# Swapping side chains on a minibinder for a 4'-phosphopantetheinyl transferase

The target is a 4'-phosphopantetheinyl transferase from Desulfobacterales, possibly just one domain of it. The site spans several helices and neighboring strands and loops, mixing hydrophobic and charged side chains. Every structure and binding change here was computed, not measured.

Target: MKANLLHPVILTVPCQFSEFSMPQRVKGISKLSRETVFVSAHLSNLKIQTLQQASTGMPLPDNGVFWSVSHKPKYVCGVVSTAKIGIDIEEIRPQQQSMYPYVASDQEWEIIEGMRSKRAFFRCWTAKEAVLKAEGTGIVDLLKCYVIKDLGDNGMILDYHERHWLVEYYYFGNHISAIVKDEVEVCWHLI

Starting binder, 64 residues: NSPEEYIQEMLKEFREVAKEYKDYDELPKELRKIYEKFKDRTDSGDLKYLLRFLFENFIEDNII

The two are predicted to dock like this:
């Protein structure tokens, strides 16, 4: 069975986690993160047994199965793929205008709809995070990953390392998630 | 120092600590100590906010 469809899985974090100590919360989030990846693997008909990370934190593929996770206080998400993959989730909340230049150039903000709104900020941020996660290079390269075209609700096209990346969005519960994709369709699972 | 240099210093310390740690239960505590150190060295509210945002995203990338 080939993975011709992406199955990102989003789980709600139980409200009791807000009462946990830091170590207990970390263990709980780790358990939920692993669960999202294994559920995504099942839905994709892919086998993944180990979820190992490089010393930098980059997810290491298992037998050609790539994976990516992201979490916030209320949600955890994960996805597997036979290709490099990145997923990010963020709560949409007000941002100071002084933060915008650290995420994208002035020229990029002119391409992105929303006139530097909080929605525009998180659309750009989550898209770039998803791309950087797929490449395994991380946040230091934010301005080396740049927006080529804003597709609105359909997503965004970015250039990073001389490759064009297509990102799709999913909006839920005052949050946005972004996933890198190729020509494959995405089936989001909010559980 | 410029905001960019400040951010890169913090991120460098994060990566160096993450390389040395094999016990991921304790890693978030060490990263928080680094973040607090950098946060406490600046009076800029904008920079404090950015540092927190980057710290939280680093945790997400390195905790599983």
């Amino acid at each position: 069975m080939k993975a011709n469809l992406l199955h990102p899985v989003i789980l709600t974090v139980p409200c009791q986690f807000s009462e946990f100590s830091m170590p207990q919360r970390v263990k709980g989030i780790s358990k939920l993160s692993r669960e999202t990846v294994f559920v995504s693997a099942h839905l994709s008909n892919l086998k993944i047994q180990t979820l190992q990370q490089a010393s930098t934190g980059m997810p290491l593929p298992d037998n050609g199965v790539f994976w990516s996770v992201s979490h916030k206080p209320k949600y955890v998400c994960g996805v597997v793929s036979t290709a490099k993959i990145g997923i990010d989730i963020e709560e949409i909340r007000p941002q100071q205008q002084s933060m915008y230049p650290y995420v994208a150039s002035d020229q990029e903000w002119e391409i992105i709809e929303g006139m530097r709104s909080k929605r525009a900020f998180f659309r750009c941020w989550t898209a770039k995070e998803a791309v950087l996660k797929a490449e395994g290079t991380g946040i230091v390269d934010l301005l080396k990953c740049y927006v080529i075209k804003d597709l609105g609700d359909n997503g965004m096209i970015l250039d990073y390392h001389e490759r064009h990346w297509l990102v799709e969005y999913y909006y839920f519960g005052n949050h946005i998630s972004a996933i890198v994709k190729d020509e494959v369709e995405v089936c989001w699972h909010l559980i | 120092n410029s905001p960019e240099e400040y951010i890169q210093e913090m991120l460098k310390e994060f990566r160096e600590v993450a390389k040395e740690y094999k016990d991921y239960d304790e890693l978030p505590k060490e990263l928080r100590k680094i973040y607090e150190k950098f946060k406490d060295r600046t009076d800029s509210g904008d920079l404090k906010y950015l540092l927190r945002f980057l710290f939280e995203n680093f945790i997400e990338d390195n905790i599983i």

Each design was built on, and compared with, the best design so far. Swapped residues always belong to the binder.

## Arg15Glu and Leu50Val

Arg15 lay against target Val140, and Leu50 against target Met99 and Tyr102. With these swaps, the binder was predicted to bind more avidly, so both stayed. Val50 kept both partners, Glu15 had no steady contact, and binder Phe53 reached target Gln95. The smaller valine may have let helix 3 settle, though neither swap was tried alone.

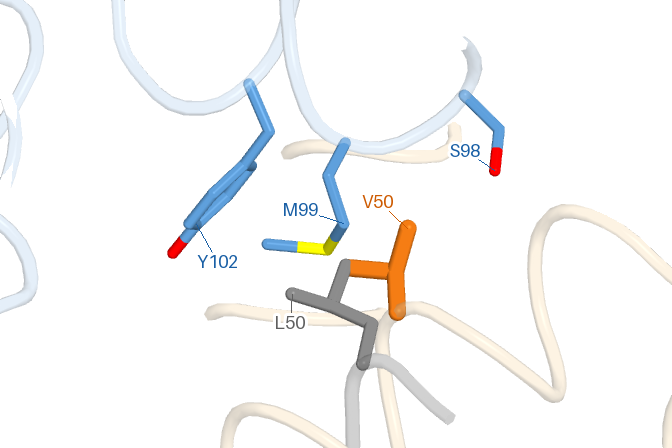
Leu50Val beside target Ser98, Met99 and Tyr102, with the old side chain gray, the new one orange and target residues blue. Each close-up shows one of several predicted models, with close polar atoms joined by dashes; the text goes by what most predictions agree on, which may be fewer bonds.

## Leu11His, Phe53Tyr, Asn57His and Glu60Asp

On the target, Leu11 touched Ile139 and Val140; Phe53 touched Gln95, Met99, Phe121 and Trp125; Asn57 touched Trp125; and Glu60 met His71 and formed a salt bridge with Lys72. This set ranked below the best design so far in predicted binding. No reliable pose emerged. Adding polar groups at hydrophobic positions 11 and 53 was a plausible cause.

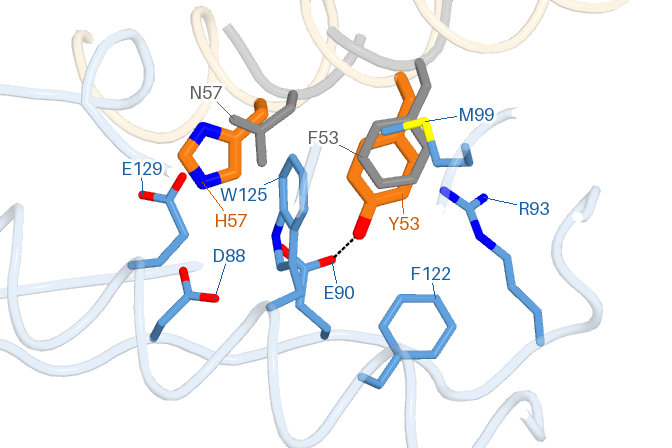
Phe53Tyr and Asn57His near target Met99, Phe122, Trp125 and Glu129.

## Tyr24His, Glu60Thr and Ile64Tyr

Tyr24 rested on target Val26, Glu60 paired with target Lys72, and Ile64 touched target Ser30. The variant roughly matched the best design so far in modelled binding and was not kept. His24 lost steady contact and Tyr64 only grazed Val26. Thr60 gave up the salt bridge but retained a backbone hydrogen bond to target His71. It also removed a like-charge pairing with target Glu90, perhaps compensating.

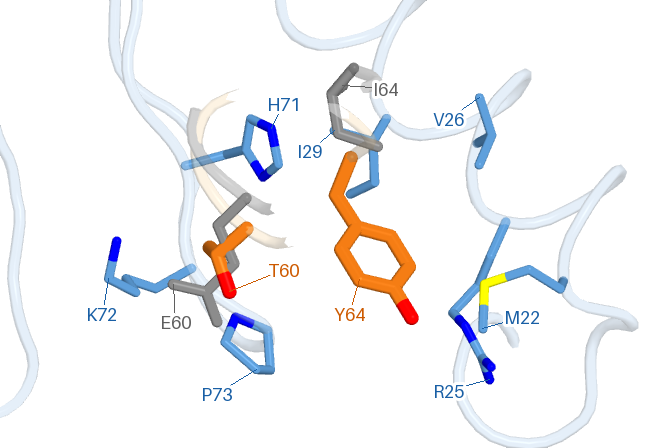
Ile64Tyr and Glu60Thr near target Val26, Ile29, His71 and Lys72.

## Ala18Pro and Lys19Asp

Ala18 brushed target Ser55, while Lys19 lay against target Ser55 and Thr56. With this pair, the expected binding was weaker, and the binder's placement became uncertain. Proline lacks the backbone NH that a helix uses for hydrogen bonding, so it may have disturbed helix 1.

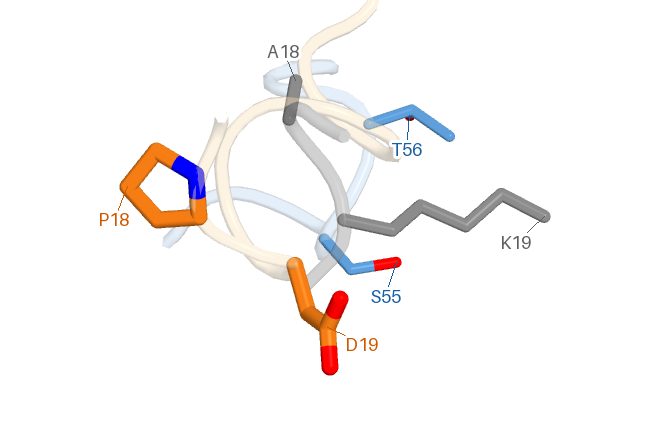
Ala18Pro and Lys19Asp laid onto the earlier pose, beside target Ser55 and Thr56.

## Tyr24Phe, Tyr49Phe, Phe53Tyr and Ile63Met

Tyr24 and Ile63 both touched target Val26. Tyr49 hydrogen-bonded to target Gln95, and Phe53 sat against target Met99, Phe121 and Trp125. Predicted binding fell short of the best design so far. There was no dependable pose to inspect, but a hydroxyl at 53, costly to bury without a partner, was again a suspect.

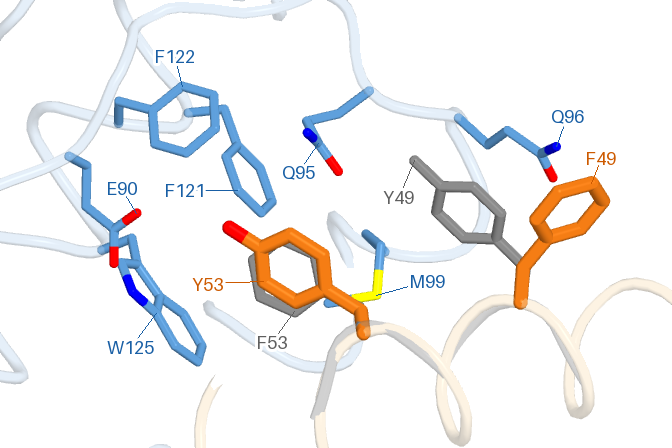
Phe53Tyr and Tyr49Phe laid onto the earlier pose, near target Gln95, Met99, Phe121 and Trp125.

## Asp46Glu and Ile64Met

Asp46 touched target Ser98, and Ile64 touched target Ser30. This binder was predicted to match the best design so far and was set aside. Glu46 kept the same partner. Met64 made a backbone hydrogen bond to Ser30 and reached target Trp67, additions that apparently counted for little.

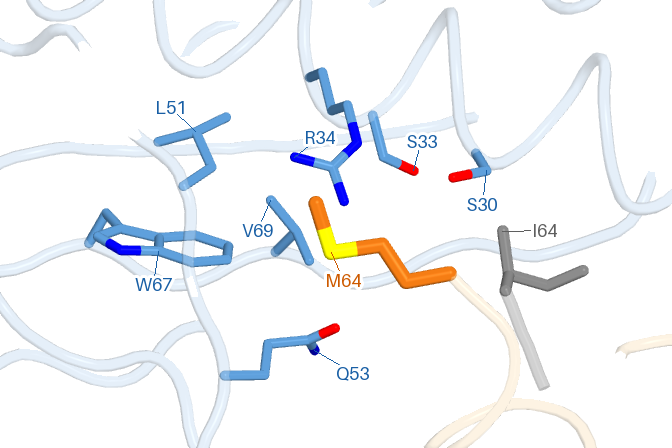
Ile64Met near target Ser30, Gln53 and Trp67.

## Leu11Met, Glu15Gly and Phe53Tyr

Leu11 covered target Ile139 and Val140, Glu15 had no steady partner, and Phe53 occupied the patch around target Trp125. With these swaps, the binder was expected to bind less avidly, and its pose was unresolved. Every design containing Tyr53 had now lost ground, though never with that swap alone. Glycine could also have loosened helix 1.

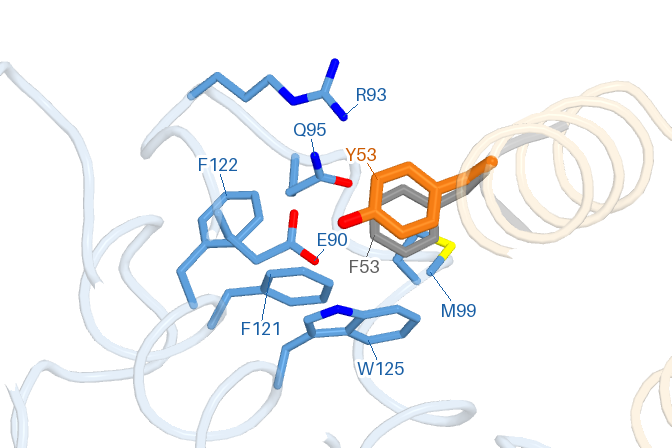
Phe53Tyr near target Met99, Phe121, Phe122 and Trp125.

## Ala18Ser, Tyr49Phe and Asn62Leu

Ala18 and Asn62 skimmed target Ser55 and Thr56, respectively, while Tyr49 hydrogen-bonded to target Gln95. The set came out about level in predicted binding and was not adopted. Ser18 and Leu62 made only glancing contacts. Phe49 lay against target Gln95, Gln96 and Met99 without the hydrogen bond, suggesting that bond was dispensable.

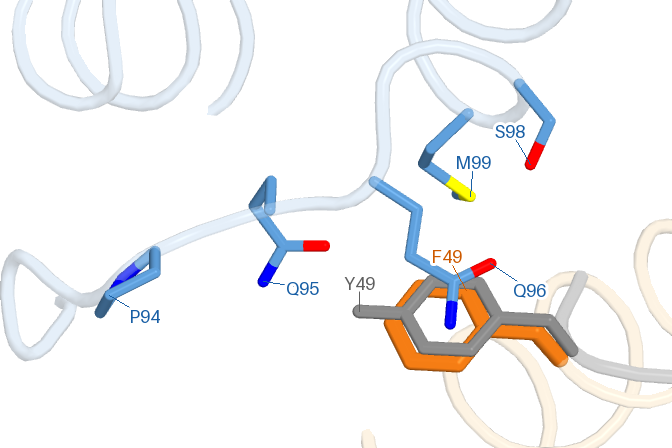
Tyr49Phe beside target Gln95, Gln96 and Met99.

## Glu4Lys, Leu54Phe and Ile64Leu

Glu4 had no steady contact, Leu54 touched target Trp125, and Ile64 touched target Ser30. This binder far outbound the best design so far in the prediction, and all three swaps carried forward.

Phe54 spread across target Met99, Tyr102, Trp125, Ile139 and Leu142, probably filling hydrophobic space that leucine had left open. Lys4 hydrogen-bonded to the backbone of target Pro101 and lay along target Tyr102 and Leu143. Leu64 formed a backbone hydrogen bond with Ser30 and met target Gln53 and Trp67. Any of these could have contributed.

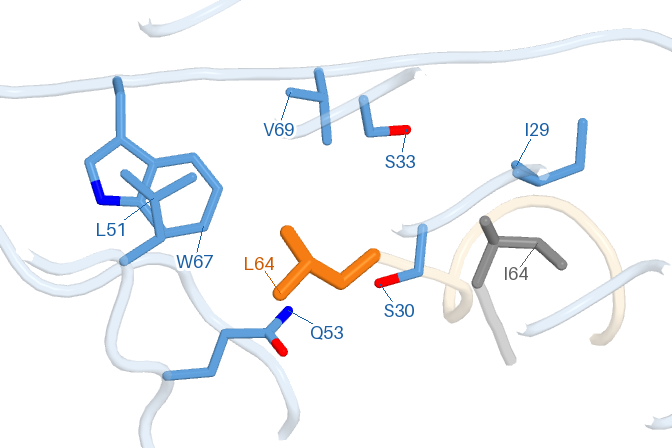
Ile64Leu near target Ser30, Gln53 and Trp67.

## Lys12Ile, Phe54Leu and Asn57Leu

Lys12 touched target Val140, Phe54 filled the hydrophobic patch, and Asn57 touched target Trp125 and hydrogen-bonded to target Glu129. With these swaps, predicted binding dropped sharply, and no trustworthy pose remained. Losing the ring probably hurt, but earlier binders had docked with Leu54, so the other swaps likely mattered too. Leu57 could not hydrogen-bond to Glu129 through its side chain.

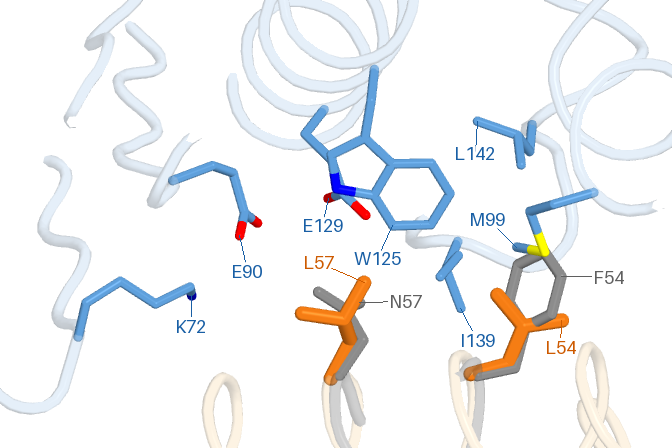
Phe54Leu and Asn57Leu near target Trp125, Glu129, Ile139 and Leu142.

## Gln8Asn, Leu11Arg, Tyr49Arg and Glu60Lys

On the target, Gln8 hydrogen-bonded to the Val140 backbone, Leu11 touched Ile139, Tyr49 hydrogen-bonded to Gln95, and Glu60 paired with Lys72. The set ranked far below the best design so far in modelled binding. Its placement was unreliable. Arg11 would have brought charge to a hydrophobic contact, and Lys60 might have repelled Lys72.

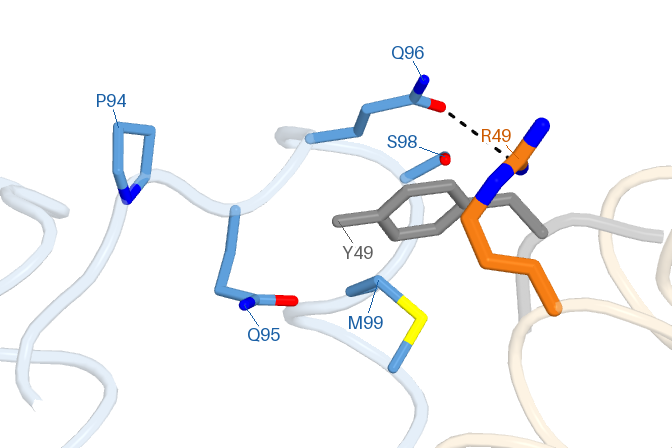
Tyr49Arg near target Gln95, Gln96 and Met99.

## Ser2Lys and Leu64Val

Ser2 had no steady partner, while Leu64 met target Ser30, Gln53 and Trp67. The variant was predicted to match the best design so far, which stayed in place. Lys2 found no partner either, and Val64 moved onto target Ile29. The binder's tail seemed able to rest in different places at little cost.

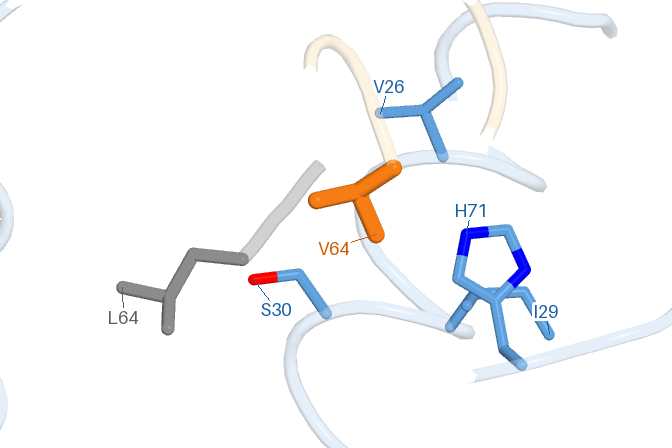
Leu64Val, with the old binder laid onto the new pose, near target Val26, Ile29 and Ser30.

## Glu15Arg, Ala18Asp, Lys19Thr and Glu60Leu

By now Glu15 touched target Val140. Ala18 and Lys19 bordered target Ser55 and Thr56, and Glu60 still paired with target Lys72. With these swaps, the binder was expected to bind far less avidly, and it could not be placed with confidence. Losing the salt bridge seemed insufficient explanation, since Thr60 had been tolerated. Aspartate and threonine may have weakened helix 1.

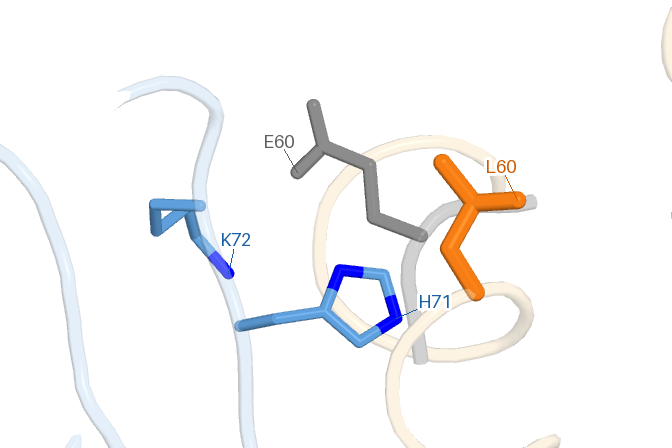
Glu60Leu beside target His71 and Lys72.

## Ala18Arg, Asp46Glu, Asp61Glu and Leu64Phe

On the target, Ala18 grazed Ser55, Asp46 touched Ser98, Asp61 sat near the like-charged Asp88 and Glu129, and Leu64 met Gln53 and Trp67. This set stood far behind the best design so far in predicted binding.

Phe64 gained contacts, Glu46 hydrogen-bonded to Ser98, and Glu61 paired with target Lys133 while still facing the acids. Arg18 had no steady partner. However, the pose shifted, pulling binder Pro3 off target Tyr102 and binder Lys4 off target Pro101. The bulkier tail may have gained its contacts at helix 1's expense.

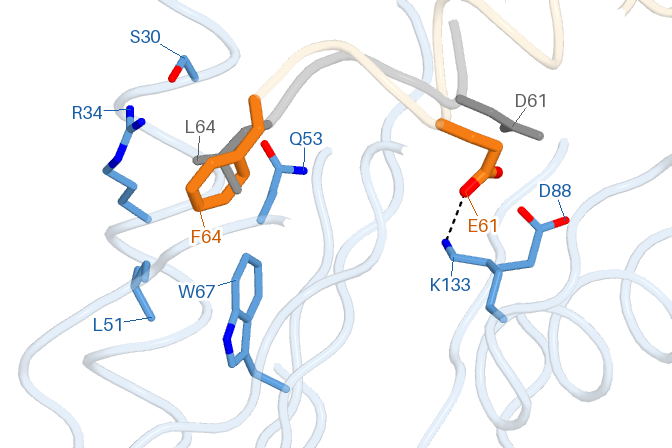
Leu64Phe and Asp61Glu near target Ser30, Trp67, Asp88 and Lys133.

## Gln8Phe, Asp25Glu, Phe54Asn and Ile63Val

On the target, Gln8 hydrogen-bonded to Val140, Asp25 brushed Pro23, Phe54 covered the patch around Trp125, and Ile63 touched Val26, Ile29 and His71. In the prediction, this binder badly underperformed the best design so far. It had no credible pose. Putting a small polar amide in the hydrophobic center at 54 was the likeliest cause.

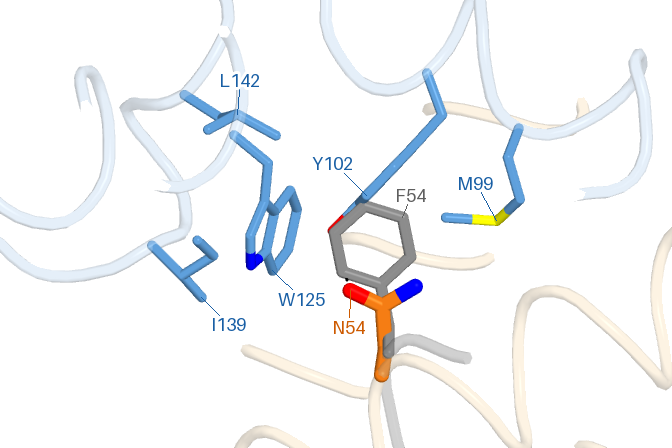
Phe54Asn among target Met99, Tyr102, Trp125, Ile139 and Leu142.

## Asn57Lys, Asp61Arg and Leu64Val

Asn57 touched target Trp125 and hydrogen-bonded to target Glu129, Asp61 faced target Asp88 and Glu129, and Leu64 met target Ser30, Gln53 and Trp67. With these swaps, the binder was predicted to bind more avidly, and all were kept.

Lys57 stayed on Trp125 and formed a salt bridge with target Glu90, despite nearby target Lys72. Arg61 paired with Glu129 and hydrogen-bonded to the backbone of target Thr137. Val64 made only light contacts and had been part of a neutral design before, so matching the target's acids probably drove the gain.

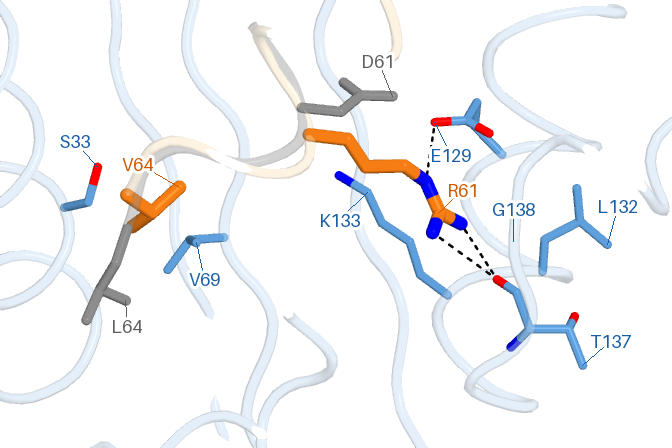
Leu64Val and Asp61Arg near target Ser33, Val69, Glu129 and Thr137.

## Gln8Arg, Pro28Tyr, Tyr49Glu and Asn62Met

Gln8 and Tyr49 hydrogen-bonded to target Val140 and Gln95, respectively. Pro28 had no steady contact, and Asn62 skimmed target Thr56 and Gly57. The set outperformed the best design so far in predicted binding and was retained.

Met62 settled against Thr56 and Gly57, and binder Ile63 gained contact with target Ile29. Yet Arg8 and Glu49 lost the hydrogen bonds, and Tyr28 found no partner, so the contacts explained the gain only partly.

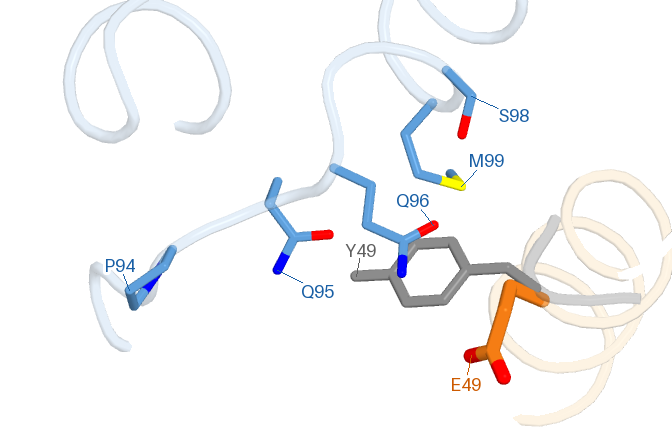
Tyr49Glu near target Gln95, Gln96 and Met99.

## What the predictions favor

That last design was the best overall, with a confidently modelled interface and far stronger predicted binding than the start.

Final binder: NSPKEYIREMLKEFEEVAKEYKDYDELYKELRKIYEKFKDRTDSGDLKEVLRFFFEKFIERMIV

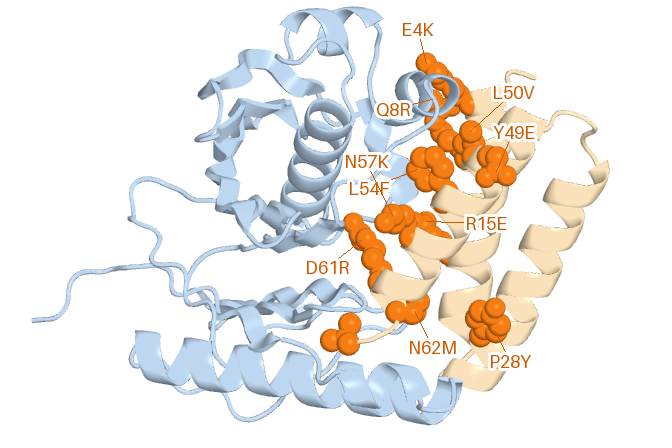
The final complex, with the target pale blue, the binder pale orange and side chains that differ from the start as orange spheres.

The predictions favored a hydrophobic center: binder Phe53 and Phe54 around target Trp125, Val50 on target Met99 and Tyr102, and Leu11 on target Ile139 and Val140. Beside it, they favored positive side chains at binder 57 and 61, facing target Glu90 and Glu129, and Lys4 reaching the backbone of target Pro101. Binder positions 49 and 64 accepted varied side chains.

Although swaps always came in groups, the things to avoid appeared to be polar groups at binder 11, 53 and 54, helix breakers in helix 1, and extra tail contacts that cost the binder its seating elsewhere.